# Side-chain preferences at a nanobody interface with a Bacillus YqzL family protein

The starting design was a 122-residue nanobody that the calculation could not place reliably on its target, a YqzL family protein from Bacillus. All structures were computed, and every verdict on binding is a prediction drawn from the modeled interface, not a measurement.

Target sequence: MNSDSLKQEFIKEFVDDTILQMKEGAKQEFKGYVYLNGEFRKDSRIVEEQEVRDYIYQFWSSGTFSLWK

Starting nanobody: QVQLQESGGGLVQAGDSLRLSCTTSGSSFTILLYGWFRQAPGEEREFGASILRRGLTDYADSVKGRFTISRDNAKNTVYLQMNSLKAEDTAVYYCAADARYRYDPRLSDNYWGQGTQVTVSS

Folding the sequences together gives this model.
């Protein structure tokens, strides 16, 4: 049983969903990151998609959650 | 809202195979994580296997190599192929789904089926 590995993969799927929703306009921003005109931005700075993915991943992975109750 | 329905249980002989199915209804999104659990009389519910939307699987040591979990996302269905069944596999088998809100993984919202009985005689 490798619950840490399963948790990590679970969070990766949430990251993918969040990125997709930002690109589709269903989610306007995440913690100051936005997607406008085909580009991710933080404040006035254009950023790579990977920076946004890493931030979302770290944000969720630092929290506490249970996969099964 | 979200409902899970298991099928495929029954009475079989040791060494036989069975395939369990579990279909999800009432979900507007593809379930992120499915699991199969089992509970023998007088025991706590025990993890058996799980599968993520992308297909990553995990198994309890007691079933590894004999059971295979799989899913068909287009049919909203998860399966448990159980081979080389033993008397100790006798239990009620439950399908479970993690149907958390897609934006906040800390909100846990697990759904459970009613269970299907598997009885393995020797």
């Amino acid at each position: 049983m490798n619950s840490d590995s399963l948790k990590q993969e679970f969070i990766k799927e949430f990251v993918d969903d969040t990125i997709l929703q930002m690109k589709e306009g269903a989610k306007q921003e995440f913690k100051g990151y936005v997607y406008l005109n085909g580009e991710f931005r933080k404040d006035s700075r254009i950023v790579e998609e990977q920076e946004v993915r890493d931030y979302i991943y770290q944000f969720w992975s630092s929290g506490t959650f249970s996969l099964w109750k | 809202q979200v409902q899970l329905q298991e099928s495929g249980g029954g009475l079989v002989q040791a060494g036989d195979s069975l395939r369990l199915s579990c279909t999800t209804s009432g979900s507007s999104f593809t379930i992120l994580l499915y699991g199969w659990f089992r509970q023998a009389p007088g025991e706590e519910r025990e993890f058996g296997a799980s599968i993520l939307r992308r297909g990553l699987t995990d198994y309890a040591d007691s079933v590894k190599g004999r059971f295979t979990i799989s899913r068909d996302n287009a049919k909203n269905t998860v399966y448990l192929q159980m081979n080389s069944l033993k008397a100790e596999d006798t239990a009620v088998y439950y399908c479970a789904a993690d149907a958390r809100y897609r934006y906040d993984p800390r909100l846990s919202d697990n759904y459970w089926g009613q269970g299907t009985q598997v009885t393995v005689s020797s």

Residues are numbered sequentially along each chain, without antibody-specific numbering, and belong to the nanobody unless assigned to the target. Each variant was built from, and compared with, the best design so far, called the incumbent.

## The three binding loops and the target surface

The first variant combined leucine 32 to glutamate in CDR1 with leucine 56 to tyrosine in CDR2, and was a poorer predicted binder. Neither design had a dependable placement, so contacts could not explain the difference.

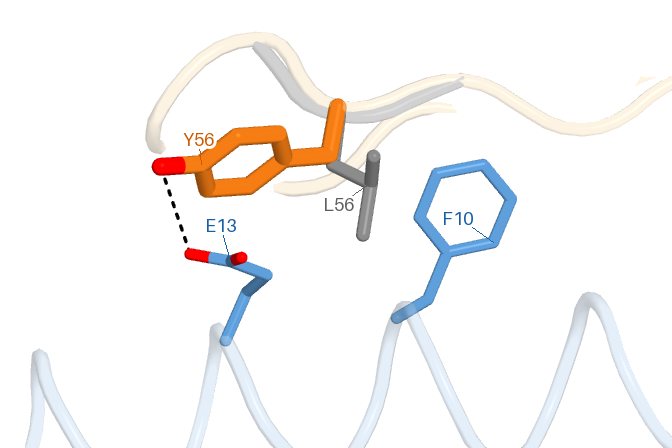
Leucine 56 to tyrosine near target Phe10 and Glu13, with the old binder overlaid on the new pose (old side chain gray, new orange, target blue). The close-ups each come from a single predicted structure, whose polar contacts are dashed; the description keeps to bonds found in a majority of the models.

Aspartate 58 to phenylalanine in CDR2, with aspartate 104 to asparagine in CDR3, also ranked lower. Removing these negative charges left the binding mode unresolved.

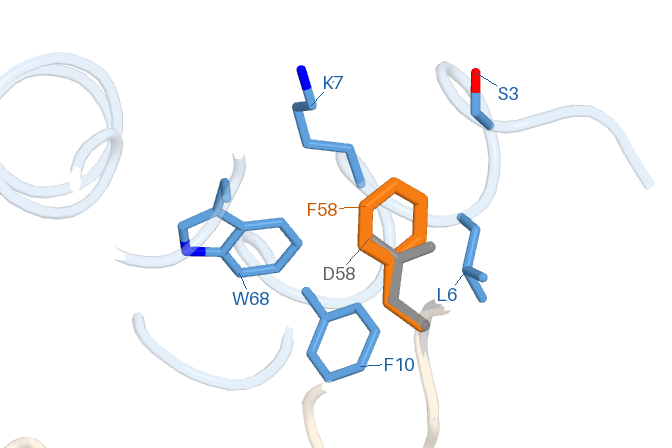
Aspartate 58 to phenylalanine, overlaid near target Leu6, Phe10 and Trp68.

Arginine 106 to leucine and serine 108 to threonine, both in CDR3, left the ranking about level. The model did settle, with Leu106 against target Phe30 and Trp60 and Thr108 grazing target Phe65, but this brought no predicted advantage.

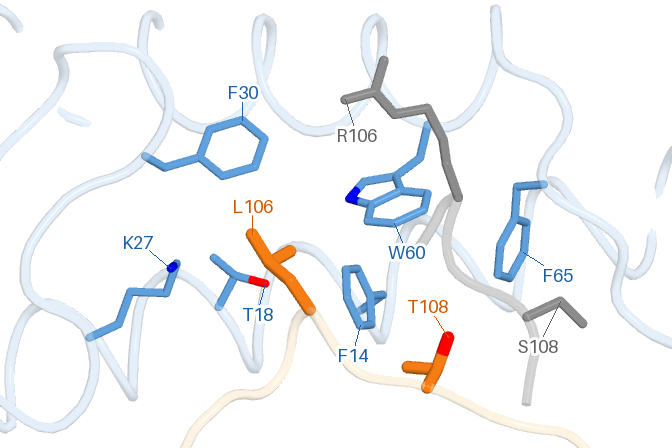
Arginine 106 to leucine and serine 108 to threonine, overlaid near target Phe30, Trp60 and Phe65.

Arginine 53 to lysine in CDR2, with leucine 107 to isoleucine in CDR3, was favored by the calculation and became the incumbent. The complex now had a defined geometry, in which Lys53 formed a salt bridge with target Asp17 and a hydrogen bond from its backbone to target Glu13. Ile107 made no lasting contact. Lysine suited this acidic helix, but arginine is also positive, so charge alone could not explain the gain.

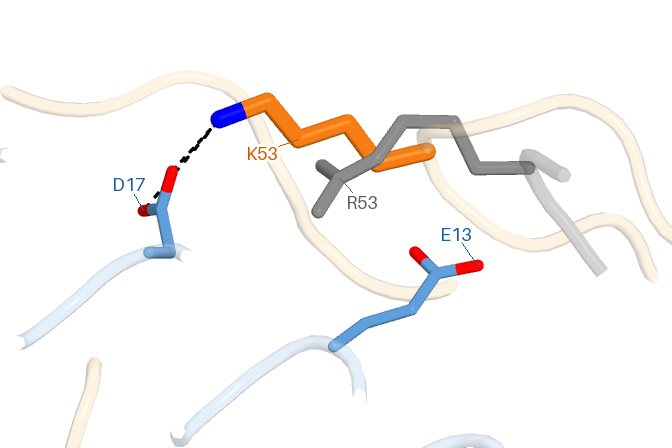
Arginine 53 to lysine beside target Glu13 and Asp17.

Serine 50 to valine in CDR2, with aspartate 104 to lysine, ranked lower. Ser50 had only brushed target Leu6 and Trp68, and Asp104 had no persistent partner, yet the placement became uncertain. Either added bulk or the reversed charge could have been responsible.

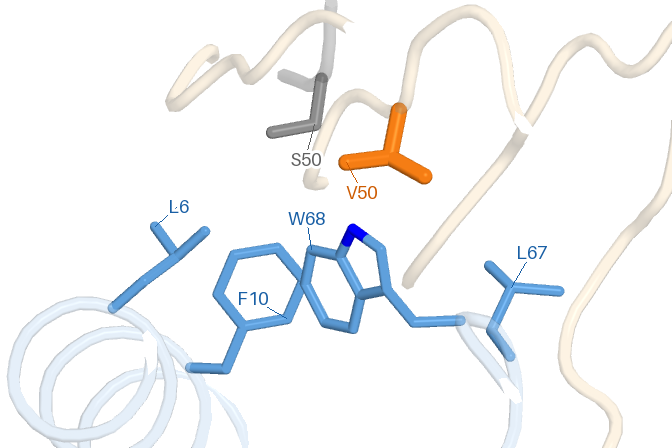
Serine 50 to valine near target Leu6, Phe10 and Trp68.

Tyrosine 34 to serine in CDR1 and tyrosine 103 to tryptophan in CDR3 made little difference to predicted binding. Position 34 remained marginal to target Trp68, while the ring at 103 moved from target Phe30 to Gln21, Ala26 and Lys27. Arg102 gained a hydrogen bond to target Gln21 and Lys53 lost its salt bridge, so gains and losses may have canceled.

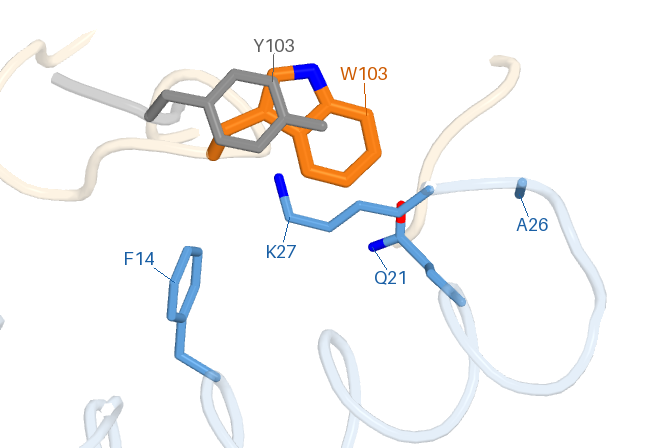
Tyrosine 103 to tryptophan, overlaid near target Gln21, Ala26 and Lys27.

## The acidic helix and the neighboring aromatic patch

Tyrosine 34 to methionine with leucine 56 to arginine produced a far better predicted binder, and both substitutions were carried forward. Leu56 had rested against target Met1 and Glu9. Arg56 lay along target Ser5, Leu6 and Glu9, hydrogen bonding to the side chain and backbone of Ser5 and forming a salt bridge with Glu9. Arginine can supply both nonpolar surface and a charged tip, making it the likelier contributor, although it was not tested alone. Met34 still only skimmed target Trp68. Elsewhere, Thr30 gained a hydrogen bond to target Asp17, and Lys53 lost its bridge to that residue.

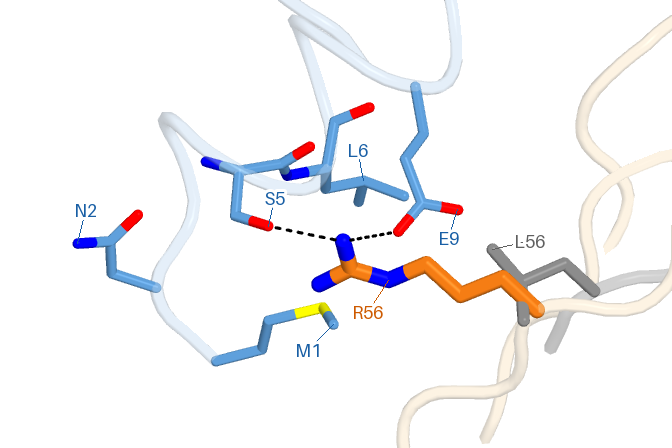
Leucine 56 to arginine beside target Ser5, Leu6 and Glu9.

Leucine 52 to tyrosine in CDR2, with proline 105 to alanine in CDR3, was strongly disfavored. Leu52 had nestled among target Leu6, Glu9, Phe10 and Glu13, and Pro105 against target Phe14, Trp60 and Phe65. The variant had no reliable placement, perhaps because tyrosine crowded one site or alanine underfilled the other.

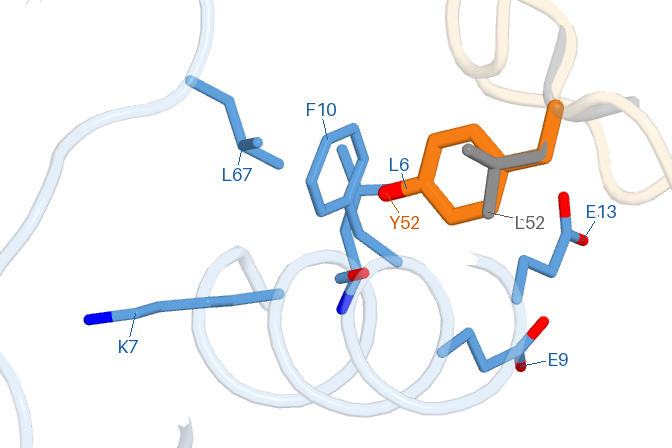
Leucine 52 to tyrosine, overlaid on the earlier pose near target Leu6, Glu9, Phe10 and Glu13.

Leucine 32 to lysine with tyrosine 103 to serine ranked far lower. Lys32 kept the leucine's contacts with target Phe10, Glu13 and Phe14 and added a salt bridge to Asp17, but Thr30 lost its hydrogen bond there. Ser103 gave up the tyrosine's contact with target Lys27 and its hydrogen bond to the Ala26 backbone. The new ion pair apparently could not offset these losses, or the cost of placing a charge beside aromatic rings.

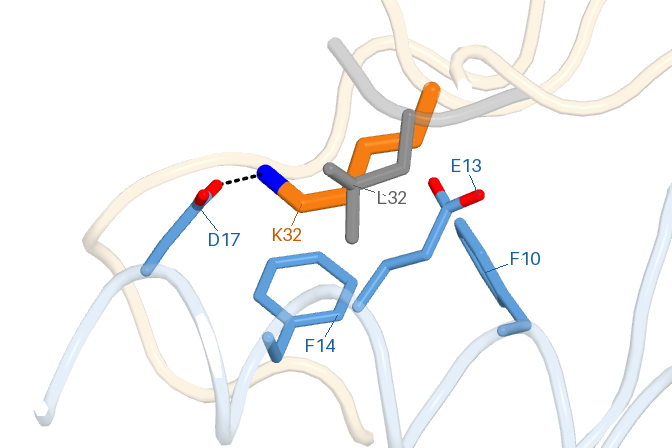
Leucine 32 to lysine among target Phe10, Glu13, Phe14 and Asp17.

The calculation favored threonine 30 to valine in CDR1 together with proline 105 to leucine, and this variant became the incumbent. Val30 stayed against target Phe14 and still touched Asp17, though without the hydrogen bond. Leu105 met the same target residues as proline had, Phe14, Trp60 and Phe65, while Arg100 lost contact with Phe65. Better nonpolar coverage of the aromatic patch plausibly explained the gain, but the two contributions could not be separated.

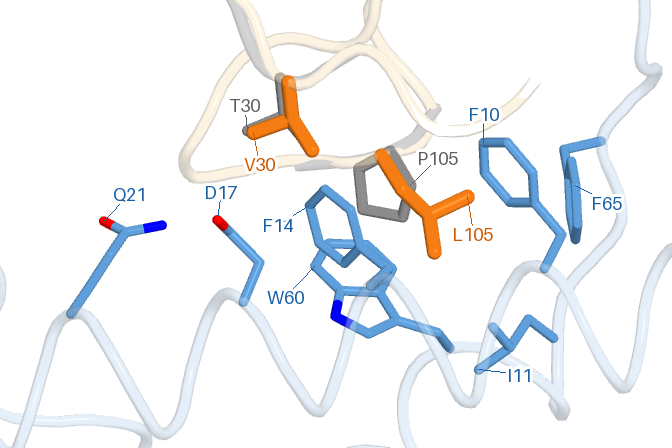
Proline 105 to leucine and threonine 30 to valine near target Phe14, Asp17, Trp60 and Phe65.

## The target's C-terminal loop and adjoining helices

Aspartate 58 to methionine with aspartate 98 to phenylalanine in CDR3 gave a much poorer predicted binder. Asp58 had scarcely reached target Leu6, whereas Asp98 had lain against target Trp68 and hydrogen bonded to its backbone. A phenylalanine side chain cannot make that bond, which may explain why the model no longer settled.

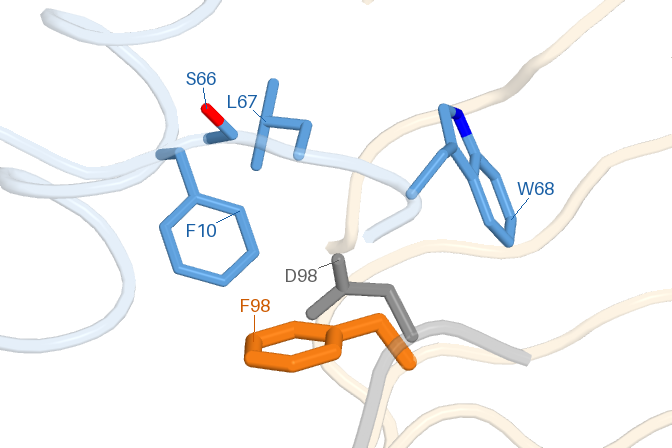
Aspartate 98 to phenylalanine, overlaid on the earlier pose near target Phe10, Leu67 and Trp68.

Aspartate 58 to phenylalanine, this time with arginine 106 to serine, ranked far below the incumbent. The nanobody shifted, bringing Phe58 against target Glu9 and Phe10. Arg106 had contacted target Trp60 and bonded through its backbone to Lys69, whereas Ser106 lay by target Phe30, Lys31 and Phe59. Val30 and Leu32 lost contacts with the target helix, suggesting that the new position was a poor exchange.

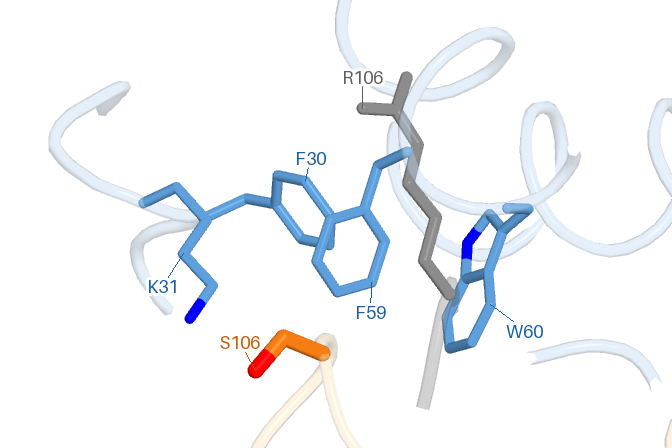
Arginine 106 to serine, overlaid near target Phe30, Lys31, Phe59 and Trp60.

Arginine 54 to histidine with arginine 56 to tyrosine, both in CDR2, was heavily disfavored. The new rings kept much of the packing, and His54 retained the backbone hydrogen bond to target Glu13. However, the salt bridges to target Asp16 and Glu9 vanished, as did the hydrogen bonds to Ser5 and the contacts of Val30. Lys53 regained target Asp17, yet the result suggested that this helix needed the arginines' charge and hydrogen bonding as well as their surface.

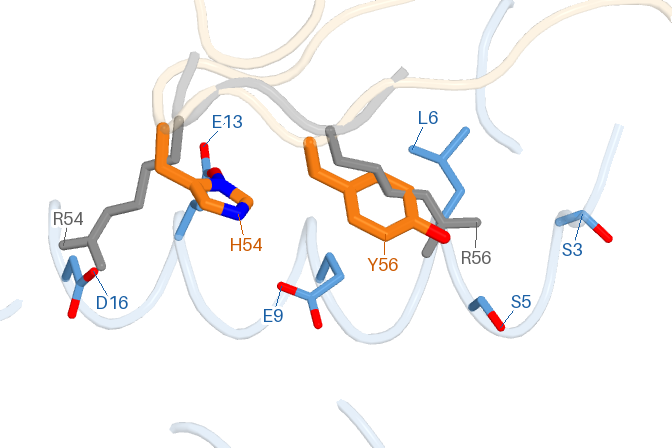
Arginine 56 to tyrosine and arginine 54 to histidine near target Ser5, Glu9, Glu13 and Asp16.

Glycine 35 to serine in CDR1 and tyrosine 103 to isoleucine together ranked much lower. Gly35 had been at the fringe of target Trp68, and Tyr103 against target Lys27. The variant's placement was uncertain, so limited room at 35 and loss of the ring at 103 both remained possible causes.

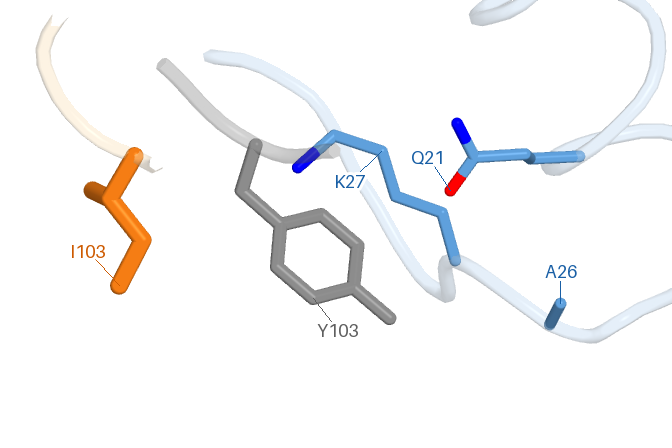
Tyrosine 103 to isoleucine, overlaid on the earlier pose near target Gln21, Ala26 and Lys27.

## CDR1 and CDR3 around the aromatic patch

Valine 30 to isoleucine with methionine 34 back to tyrosine was a far poorer predicted binder and could not be placed with confidence. Isoleucine may have overfilled the site by target Phe14 and Asp17. Alternatively, Met34 may have mattered more than its slight contact with target Trp68 implied, although an earlier incumbent had accommodated tyrosine.

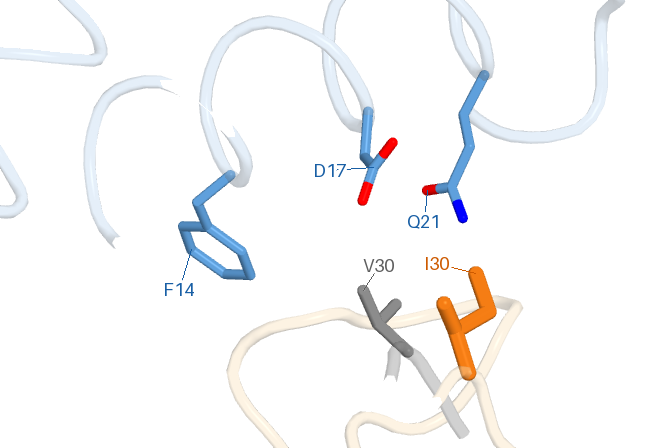
Valine 30 to isoleucine near target Phe14, Asp17 and Gln21.

Leucine 32 to isoleucine with aspartate 104 to asparagine ranked about equally, and the incumbent was kept. Ile32 preserved the contacts with target Phe10, Glu13 and Phe14, and Asn104 that with target Trp60. Both sites appeared to tolerate a replacement of similar size.

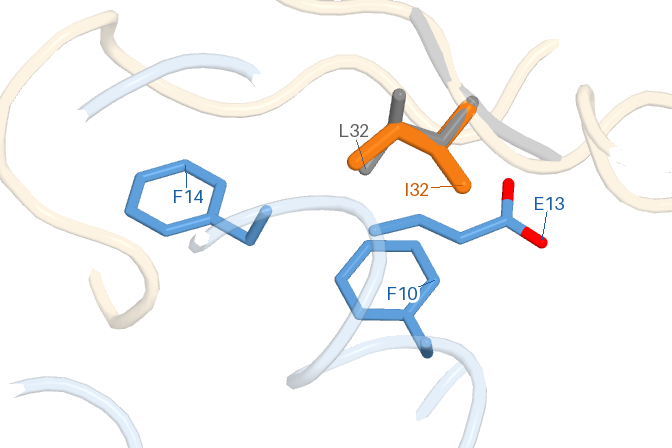
Leucine 32 to isoleucine against target Phe10, Glu13 and Phe14.

The calculation strongly disfavored arginine 54 to glutamine with leucine 105 to tyrosine. Gln54 reduced the salt bridge with target Asp16 to a hydrogen bond. Tyr105 kept the leucine's aromatic partners, added target Phe10 and bonded to the Trp60 backbone. These extra contacts did not rescue the variant, possibly because of the lost charge or a strained fit for the ring.

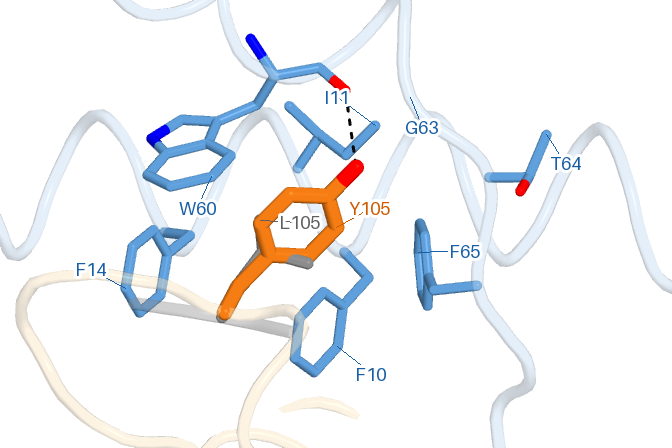
Leucine 105 to tyrosine among target Phe10, Phe14, Trp60 and Phe65.

Aspartate 98 to tyrosine with aspartate 104 to glutamate also ranked far lower. Tyr98 retained a hydrogen bond to the target Trp68 backbone and spread onto Phe10, Phe65 and Leu67, but the nanobody moved. Glu104 left target Trp60 and only grazed Gln21 and Gln28, while Val30 and Leu32 lost helix contacts. The larger side chains may have levered CDR1 out of position.

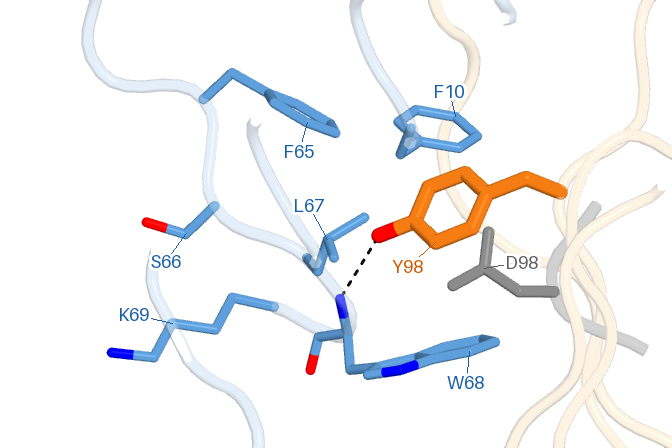
Aspartate 98 to tyrosine near target Phe10, Phe65, Leu67 and Trp68.

Aspartate 104 to asparagine with leucine 105 to isoleucine yielded a much poorer predicted binder. Asn104 lost hold of target Trp60, and Ile105 left target Phe14, Trp60 and Phe65 for Phe30. Since Asn104 had been tolerated alongside Ile32, suspicion fell on Ile105, whose branching near the backbone may have altered the loop.

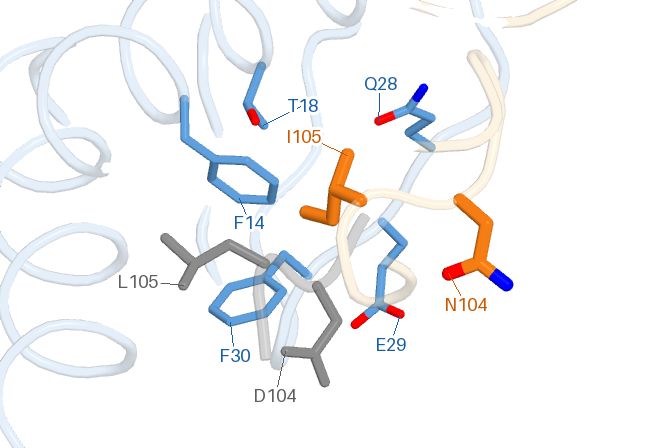
Leucine 105 to isoleucine and aspartate 104 to asparagine, overlaid near target Phe14, Gln28 and Phe30.

## The assembled interface

The best design overall was the incumbent established by valine 30 to valine's partner substitution at 105, carrying Val30, Met34, Lys53, Arg56, Leu105 and Ile107 in place of the starting residues. It was a far better predicted binder than the start, with a confidently modeled interface.

Final nanobody: QVQLQESGGGLVQAGDSLRLSCTTSGSSFVILLMGWFRQAPGEEREFGASILKRGRTDYADSVKGRFTISRDNAKNTVYLQMNSLKAEDTAVYYCAADARYRYDLRISDNYWGQGTQVTVSS

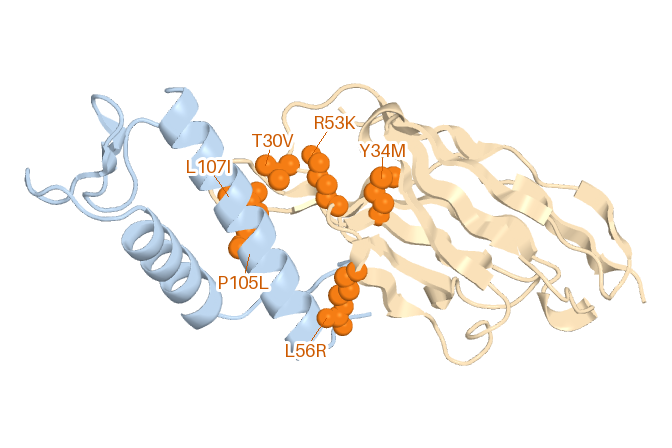
The whole final complex, with the target pale blue, the binder pale orange and side chains that differ from the start as orange spheres.

Although substitutions were always tested in pairs, the predictions favored a consistent pattern. The target's acidic helix called for long, positive side chains, with Arg56 at target Ser5 and Glu9 and Arg54 at target Asp16. Its hydrophobic face suited aliphatic residues: Val30, leucine or isoleucine at 32, and Leu52, with Leu105 spanning target Phe14, Trp60 and Phe65. The target's C-terminal loop was held by the small, polar Asp98, supported by Leu33, Phe37, Arg106 and Asn110, while an aromatic residue at 103 covered target Lys27.

The calculation disfavored variants that removed the CDR2 arginines, put a charge at 32, lost the ring at 103, introduced rings at 52, 58 or 98, or placed alanine, isoleucine or tyrosine at 105. New contacts were generally not worth displacing those already made with the helix and the aromatic patch.